Engineer: How does a nanobody grip a largely helical surface where acidic and basic side chains are mixed with hydrophobic ones? Covering the greasy parts pays, but burying a charge without a partner costs energy. The target is a phosphoribosyltransferase from Nitrospinota.

Target sequence: MFSRIMKKGNFVLSSGVKSSYTYEYGDLSDAMNEAYCEMLLKKLLVWQKQHGKFSVVVGCETEGIRIGHQLSKLMNLPFYIMPKKRLDYAQIAASPHSAETHWLIVDDIVTTGHSFIRAVDYLEVEEKPETITFACMIKRNPANLDYSAVQGDPEKEQLMVPDERMDFIDKRLVALYSEE

Starting nanobody: EVQLVESGGGVVQPGGSLRLSCAASGFTSSIYGMYWYRQAAGIERELIASIYWYYEDHYVDSVKGRFTISRDNSENTMYLQMNSLRAEDTGLYYCAKKGFSSDESTGRLRWYHYWGQGTLVTVSS

The two are predicted to dock like this:
Amino acid sequence: MFSRIMKKGNFVLSSGVKSSYTYEYGDLSDAMNEAYCEMLLKKLLVWQKQHGKFSVVVGCETEGIRIGHQLSKLMNLPFYIMPKKRLDYAQIAASPHSAETHWLIVDDIVTTGHSFIRAVDYLEVEEKPETITFACMIKRNPANLDYSAVQGDPEKEQLMVPDERMDFIDKRLVALYSEE
Amino acid sequence: EVQLVESGGGVVQPGGSLRLSCAASGFTSSIYGMYWYRQAAGIERELIASIYWYYEDHYVDSVKGRFTISRDNSENTMYLQMNSLRAEDTGLYYCAKKGFSSDESTGRLRWYHYWGQGTLVTVSS
Repeated sequence: MFSRIMKKGNFVLSSGVKSSYTYEYGDLSDAMNEAYCEMLLKKLLVWQKQHGKFSVVVGCETEGIRIGHQLSKLMNLPFYIMPKKRLDYAQIAASPHSAETHWLIVDDIVTTGHSFIRAVDYLEVEEKPETITFACMIKRNPANLDYSAVQGDPEKEQLMVPDERMDFIDKRLVALYSEE
Repeated sequence: EVQLVESGGGVVQPGGSLRLSCAASGFTSSIYGMYWYRQAAGIERELIASIYWYYEDHYVDSVKGRFTISRDNSENTMYLQMNSLRAEDTGLYYCAKKGFSSDESTGRLRWYHYWGQGTLVTVSS
């Protein structure tokens, strides 16, 4: 699944970690995005039966916006954008108050969950939802990456240490496609 | 149990420098999502600096360019380097950590705030 947007080559991720391939979810047409969102929705509906209904959809900037917006329409839920920069807290502060306590946070591709960690850090400051669930189209296997270029950089090596938030994310993640 | 212990407070002249430390224990992971607050006499605590895993550090306008937050994850210690100190920086300085836990059976979140006891900074001639 997603082979049509996979590109082989020599890629360096923002962390300095190397990969022999990447996915370009933004290259998908709106029609293909809608079709994948319907497939992801089926998994999310099963999740809701076991874990409770969502009350709001939050799309991570940038590629999670299109996915999150489509899911919010399909589920008839409010939609909000999680920005990359924390300094824009007031721009998001139009969020619903006590009635929207069950958040679904969405991104396109998740490797280690760092974008979701950023979202959780935001919620610790601004909002305190009762539950959080995460969703993505593609969960990459971190073992498929080359870490040799970041060894010896103490700050980047510490980013590879498990975080209690990352364990929480893994237990509450719904992925359409997960790498082996 | 989670514990936060501040140190490094003292008396300093205007224009001077101090380095505060916050030693954290009882966590199972690296220090991220931590904060410095200060409280002057008769005033509510004010958030002055934040450090996060994947965000730029945040500072209140009154300390930007003068204070620097940092961390040493190998020692679970957060620092606040305070330069160009002014009389209005006098106060009790607290470190804090916010976090959450989840009930595995229900998925419900419980949000926590942890505070140190504070370290006193006095800026006077």

Analyst: The structures and the shifts in binding are all computed predictions, with nothing measured. Numbering is sequential along each chain, not by an antibody scheme. The starting design has no reliably predicted position on the target.

Engineer: What happens with Y54L and Y55G in the binder's CDR2?

Analyst: Affinity is expected to stay about the same, so the parent sequence is kept. Two aromatic rings are removed, but neither version docks clearly enough to assign contacts.

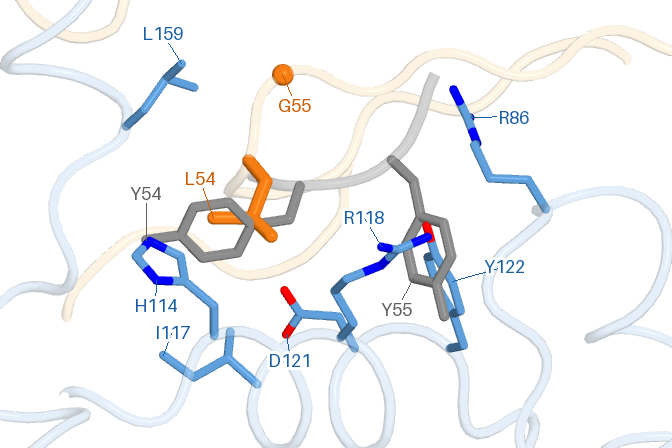
Y54L and Y55G, with old side chains in gray, new ones in orange and target residues, including H114, R118 and D121, in blue. Dashes in these pictures mark polar contacts in a single prediction; the description keeps to bonds found in a majority of the models.

Engineer: And R108Q with W111L in CDR3?

Analyst: That pair is predicted to destabilize the complex and is dropped. The loop gives up a positive charge and a broad ring, though their roles in this poorly placed design are unknown.

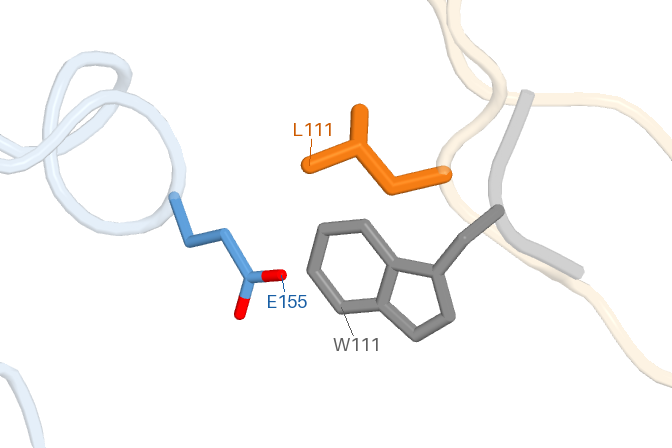
W111L near target E155, with the old binder laid onto the new pose.

Engineer: What about Y55R in CDR2 with G107D in CDR3?

Analyst: They are expected to reduce affinity, and the parent sequence stands. Both mutations introduce charge, but no trustworthy pose shows where it lands.

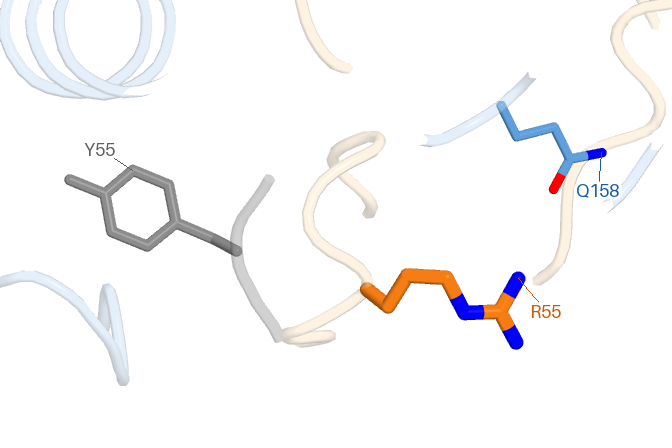
Y55R near target Q158, with the old binder laid onto the new pose.

Engineer: How do Y52W in CDR2 and L109R in CDR3 fare?

Analyst: They are predicted to destabilize the complex, so neither stays. One enlarges a ring and the other puts a charge in place of a hydrophobic group; the docking is too uncertain to say which matters.

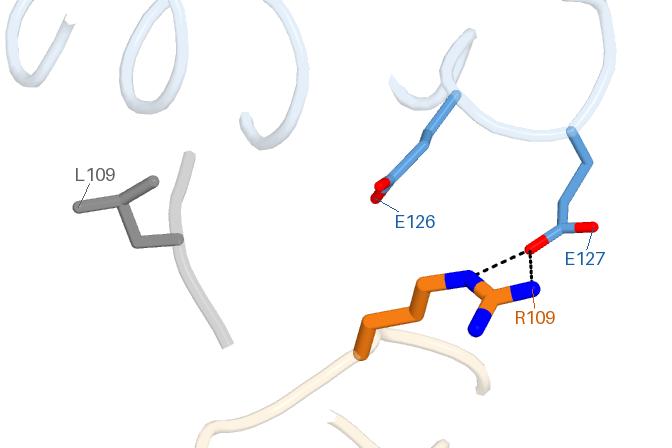
L109R near target E126 and E127, with the old binder laid onto the new pose.

Engineer: Suppose CDR3 takes G107A and L109K?

Analyst: This trial is expected to reduce affinity and is set aside. Alanine restricts the backbone and lysine adds charge, but there are no dependable contacts to explain the result.

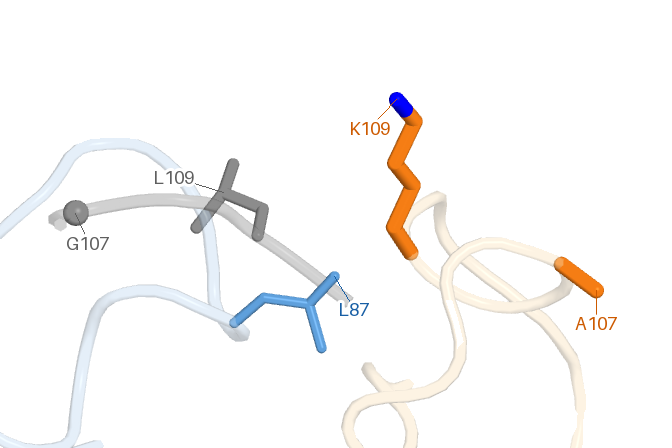
G107A and L109K with target L87, the old binder laid onto the new pose.

Engineer: And R108Q with L109V?

Analyst: These are also predicted to destabilize the complex and are discarded. Valine keeps binder position 109 hydrophobic with less reach, while glutamine removes the neighboring charge. The placement remains unresolved.

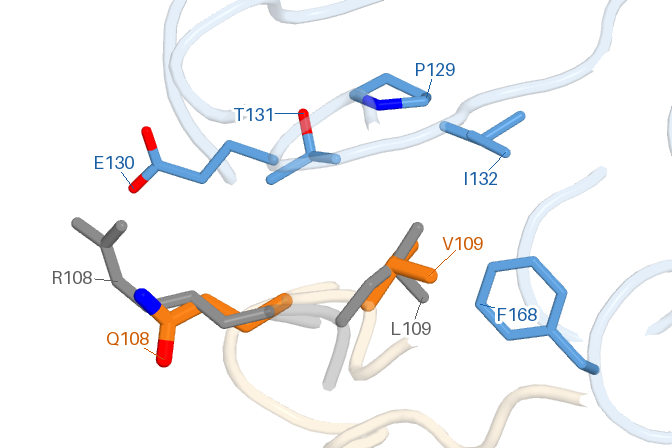
R108Q and L109V with target E130, T131, I132 and F168.

Engineer: What comes of Y52R with L109G?

Analyst: The pair is expected to reduce affinity, leaving the parent sequence unchanged. A ring becomes a flexible cation and the leucine side chain disappears, again without a settled pose to interpret.

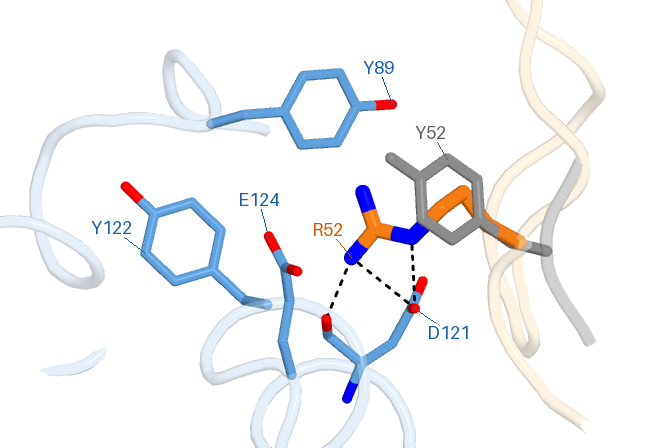
Y52R near target Y89, D121 and E124, with the old binder laid onto the new pose.

Engineer: How about Y52K with W111D?

Analyst: They are predicted to destabilize the complex and are not kept. Two aromatics become charged residues, which generally cost more to bury, though no reliable interface confirms that cause.

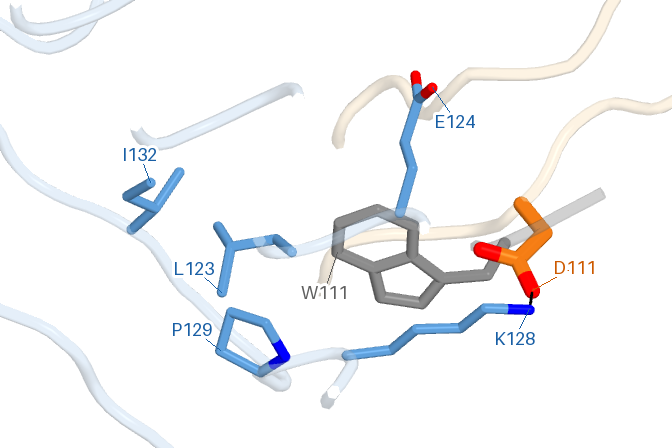
W111D with target L123, E124, K128 and P129.

Engineer: What do G33S in CDR1 and W53F in CDR2 do?

Analyst: They are expected to enhance affinity, and both enter the parent sequence. The binder now has a credible pose, in which its S33 hydrogen-bonds to target D121 and its F53 rests against target Q158 and L159. Serine offers the carboxylate a hydroxyl that glycine lacks, and the smaller ring may fit more easily than tryptophan. The trial cannot apportion the credit.

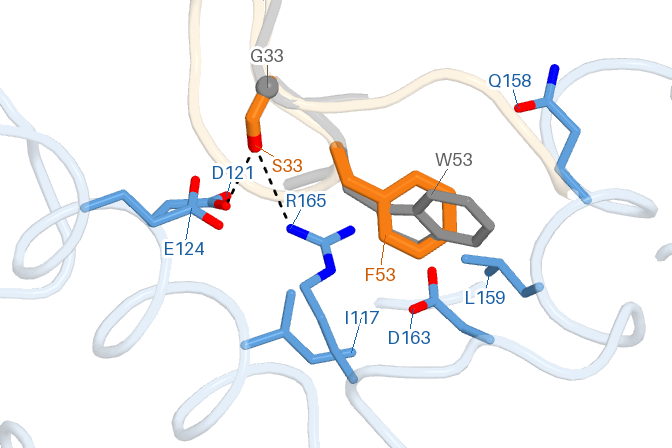
G33S and W53F with target D121, E124, Q158 and L159.

Engineer: From there, what about S33N with K98L in CDR3?

Analyst: The combination is predicted to destabilize the complex, so the binder keeps S33 and K98. In the parent sequence, S33 bonds to target D121, while K98 lies against target E124, close to the like charge of target K128. Leucine would relieve that repulsion, yet the variant's pose becomes uncertain. Perhaps asparagine fits less well than serine, or the lysine is useful beside an acid.

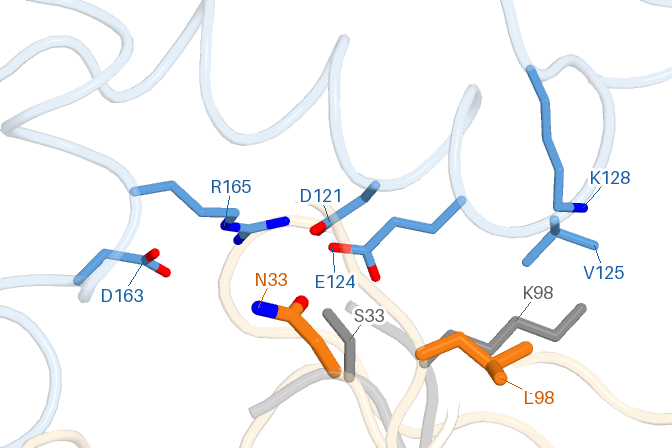
S33N and K98L with target D121, E124, V125 and K128.

Engineer: And Y55G with R108K?

Analyst: They are expected to reduce affinity and are dropped. Binder Y55 lies against target K84, K85, Y89 and R118, hydrogen-bonding to Y89 and the P83 backbone, while binder R108 forms a salt bridge with target E130. The variant has no clear placement. Lysine retains the charge, so the missing ring is a plausible cause, though not an isolated one.

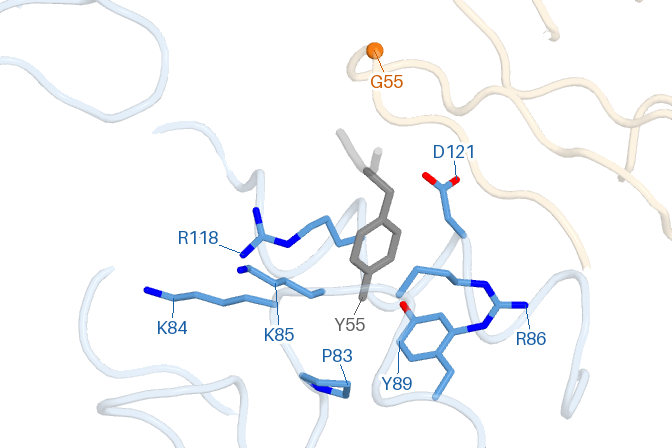
Y55G laid onto the earlier design's pose, with target P83, K84, K85, Y89 and R118.

Engineer: What happens with H58Q in CDR2 and L109K?

Analyst: They are predicted to destabilize the complex severely, and the parent sequence stands. Binder H58 touches target R86. Binder L109 nestles against target E130, T131, I132 and F168, with a backbone-to-backbone hydrogen bond to E130. After the mutations, no reliable pose remains. A charged lysine probably suits that partly hydrophobic patch poorly, although H58Q may contribute.

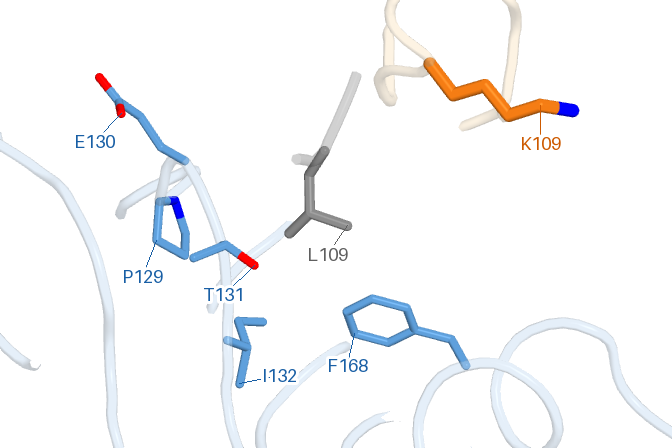
L109K laid onto the earlier design's pose, with target E130, T131, I132 and F168.

Engineer: How do S30R in CDR1 and S102Y in CDR3 fare?

Analyst: They are expected to enhance affinity greatly, and both join the parent sequence. Binder S30 only grazes target V161 and P162, whereas R30 settles against V161. Binder Y102 keeps the serine's contact with target F168 and adds a hydrogen bond to target D167. The longer side chains seem to span gaps that serine cannot.

The pose also shifts. Binder Y32 meets target R165, binder K98 bonds to the backbone of target V125, and binder Y54 moves its hydrogen bond from target H114 to D163. Binder Y54 and Y55 lose their packing against target R118 and K84, respectively. The gain may therefore be spread across the interface.

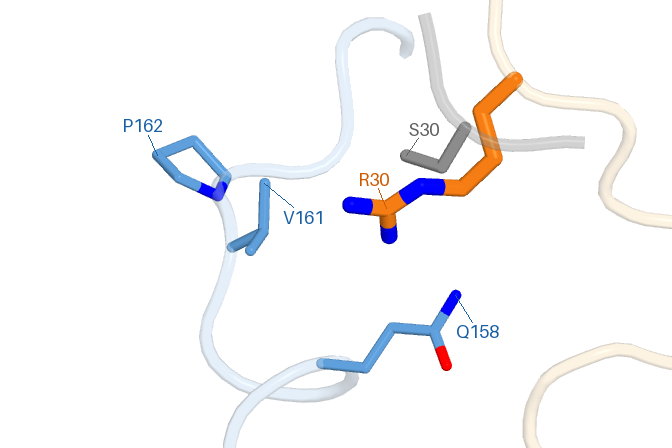
S30R with target Q158, V161 and P162.

Engineer: What about I31S in CDR1 with H58Y?

Analyst: This pair is predicted to destabilize the complex and is left out. Binder I31 has no steady target contact, and S31 merely brushes target R165. Tyrosine at 58 leans on target R86 just as histidine does. Those local contacts explain little, but binder S29 and Y54 lose their hydrogen bonds to target E164 and D163, and binder R30 leaves target V161.

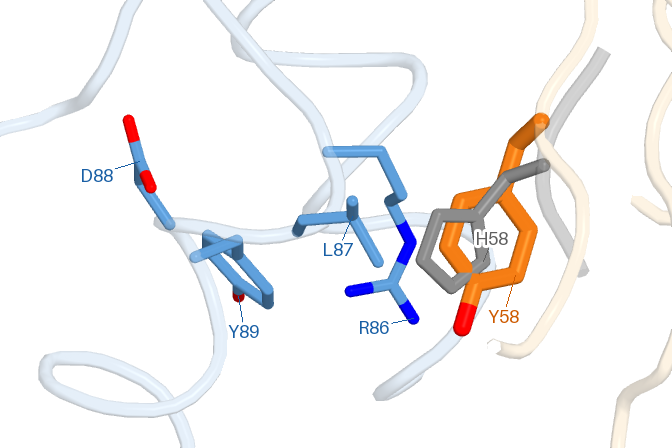
H58Y with target R86, L87, D88 and Y89.

Engineer: And Y102A with W111D?

Analyst: They are expected to reduce affinity sharply, so both rings stay. Binder Y102 engages target D167 and F168, while binder W111 spreads over target L123, E124, E127 and K128 and hydrogen-bonds to the P129 backbone. The variant cannot be placed with confidence. Both replacements offer much less surface, and aspartate may also be repelled by the target's glutamates.

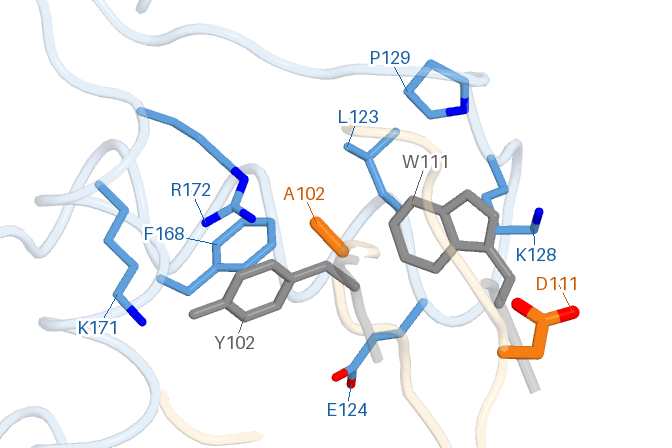
Y102A and W111D with target L123, E124, K128, P129 and F168.

Engineer: What does I31S do alongside R108K?

Analyst: Together they are predicted to destabilize the complex, and neither is kept. Binder K108 preserves the salt bridge to target E130, and the S31 backbone gains a hydrogen bond to target R165. Binder Y54 gains packing against target R118, as does Y55 against target K84 and K85. Yet the binder again loses the links from S29, R30 and Y54 to target E164, V161 and D163. Since both I31S trials share those losses, isoleucine may help shape CDR1, though it is never changed alone.

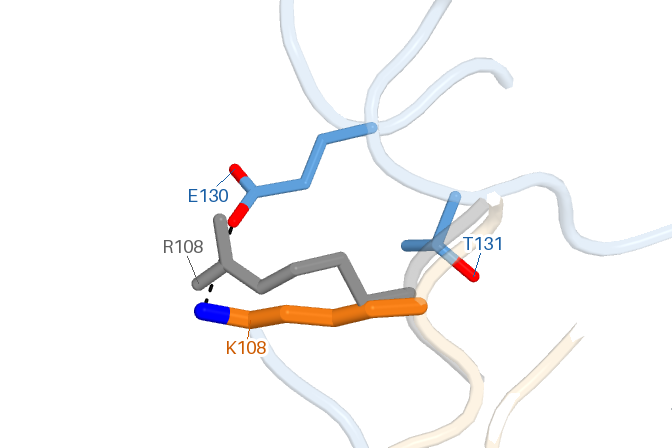
R108K with target E130 and T131.

Engineer: How about Y35S in CDR1 with Y102W?

Analyst: That trial is expected to reduce affinity substantially and is discarded. Binder Y35 hydrogen-bonds to target E124 and lies against E124 and V125; serine makes no lasting contact. Binder W102 covers target F168, K171 and R172 but lacks tyrosine's bond to D167. Binder K98 and H113 also lose polar links to target E127, as does Y54 to target D163. New contacts from binder Y55 to target P83 and K84 apparently cannot compensate.

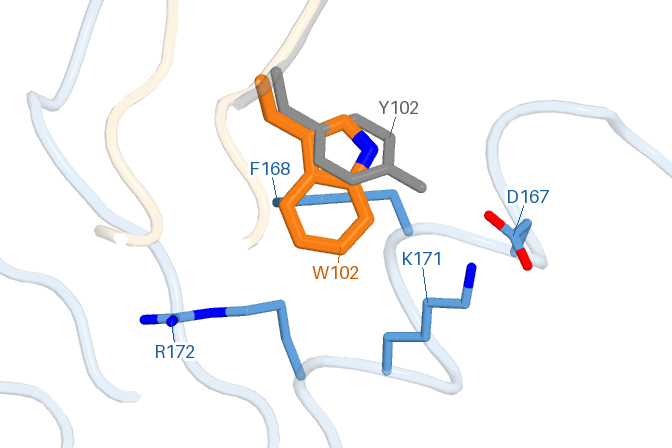
Y102W with target D167, F168, K171 and R172.

Engineer: And Y52D with Y54L?

Analyst: They are predicted to destabilize the complex strongly, so the parent sequence holds. Binder Y52 hydrogen-bonds to target R86 and sits against R86 and D121, whereas D52 forms a salt bridge with target R118. Binder Y54 contacts target H114, I117, L159 and D163, but L54 only skims H114, R118 and L159. The pose moves, adding a salt bridge from binder E56 to target R118 while binder S29 and Y32 lose contacts along target D163 to R165. The new charge pairs seem a poor exchange for two fitted rings.

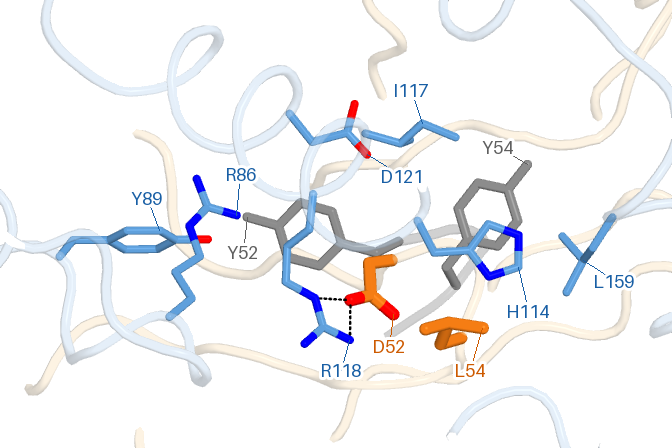
Y52D and Y54L with target R86, H114, R118, D121 and L159.

Engineer: Which design comes out best overall?

Analyst: The one carrying S30R, G33S, W53F and S102Y. It is expected to enhance affinity greatly over the start, with moderate confidence in its predicted interface.

Final sequence: EVQLVESGGGVVQPGGSLRLSCAASGFTSRIYSMYWYRQAAGIERELIASIYFYYEDHYVDSVKGRFTISRDNSENTMYLQMNSLRAEDTGLYYCAKKGFSYDESTGRLRWYHYWGQGTLVTVSS

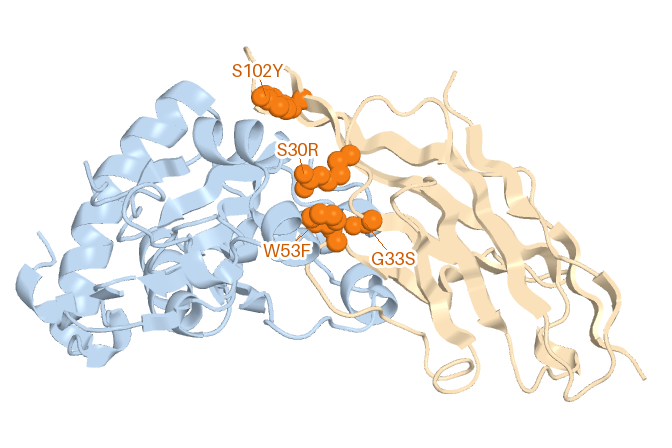
The whole final complex, with the target in pale blue, the binder in pale orange and side chains that differ from the start as orange spheres.

Engineer: So what does this target want from a binder?

Analyst: The predictions favor side chains that combine packing with hydrogen bonding, although paired mutations leave each position's share an inference. On the binder, that means a small hydroxyl at 33 for target D121 and E124, and tyrosines at 35, 52, 54, 55 and 102 for target E124, R86, D163, R118 and D167, respectively.

They also favor hydrophobic binder residues: F53 against target L159, L109 against target I132 and F168, and W111 across target L123 and its neighbors. Binder K98 and R108 supply positive charges for target E127 and E130, while binder R30 reaches target V161, possibly supported by the adjacent I31.

The predictions disfavor charge at binder positions 52, 109 and 111, and shrinking the contacting aromatics of a well-placed design. A larger ring or an extra salt bridge is not expected to help when the surrounding hydrogen bonds and packing are lost.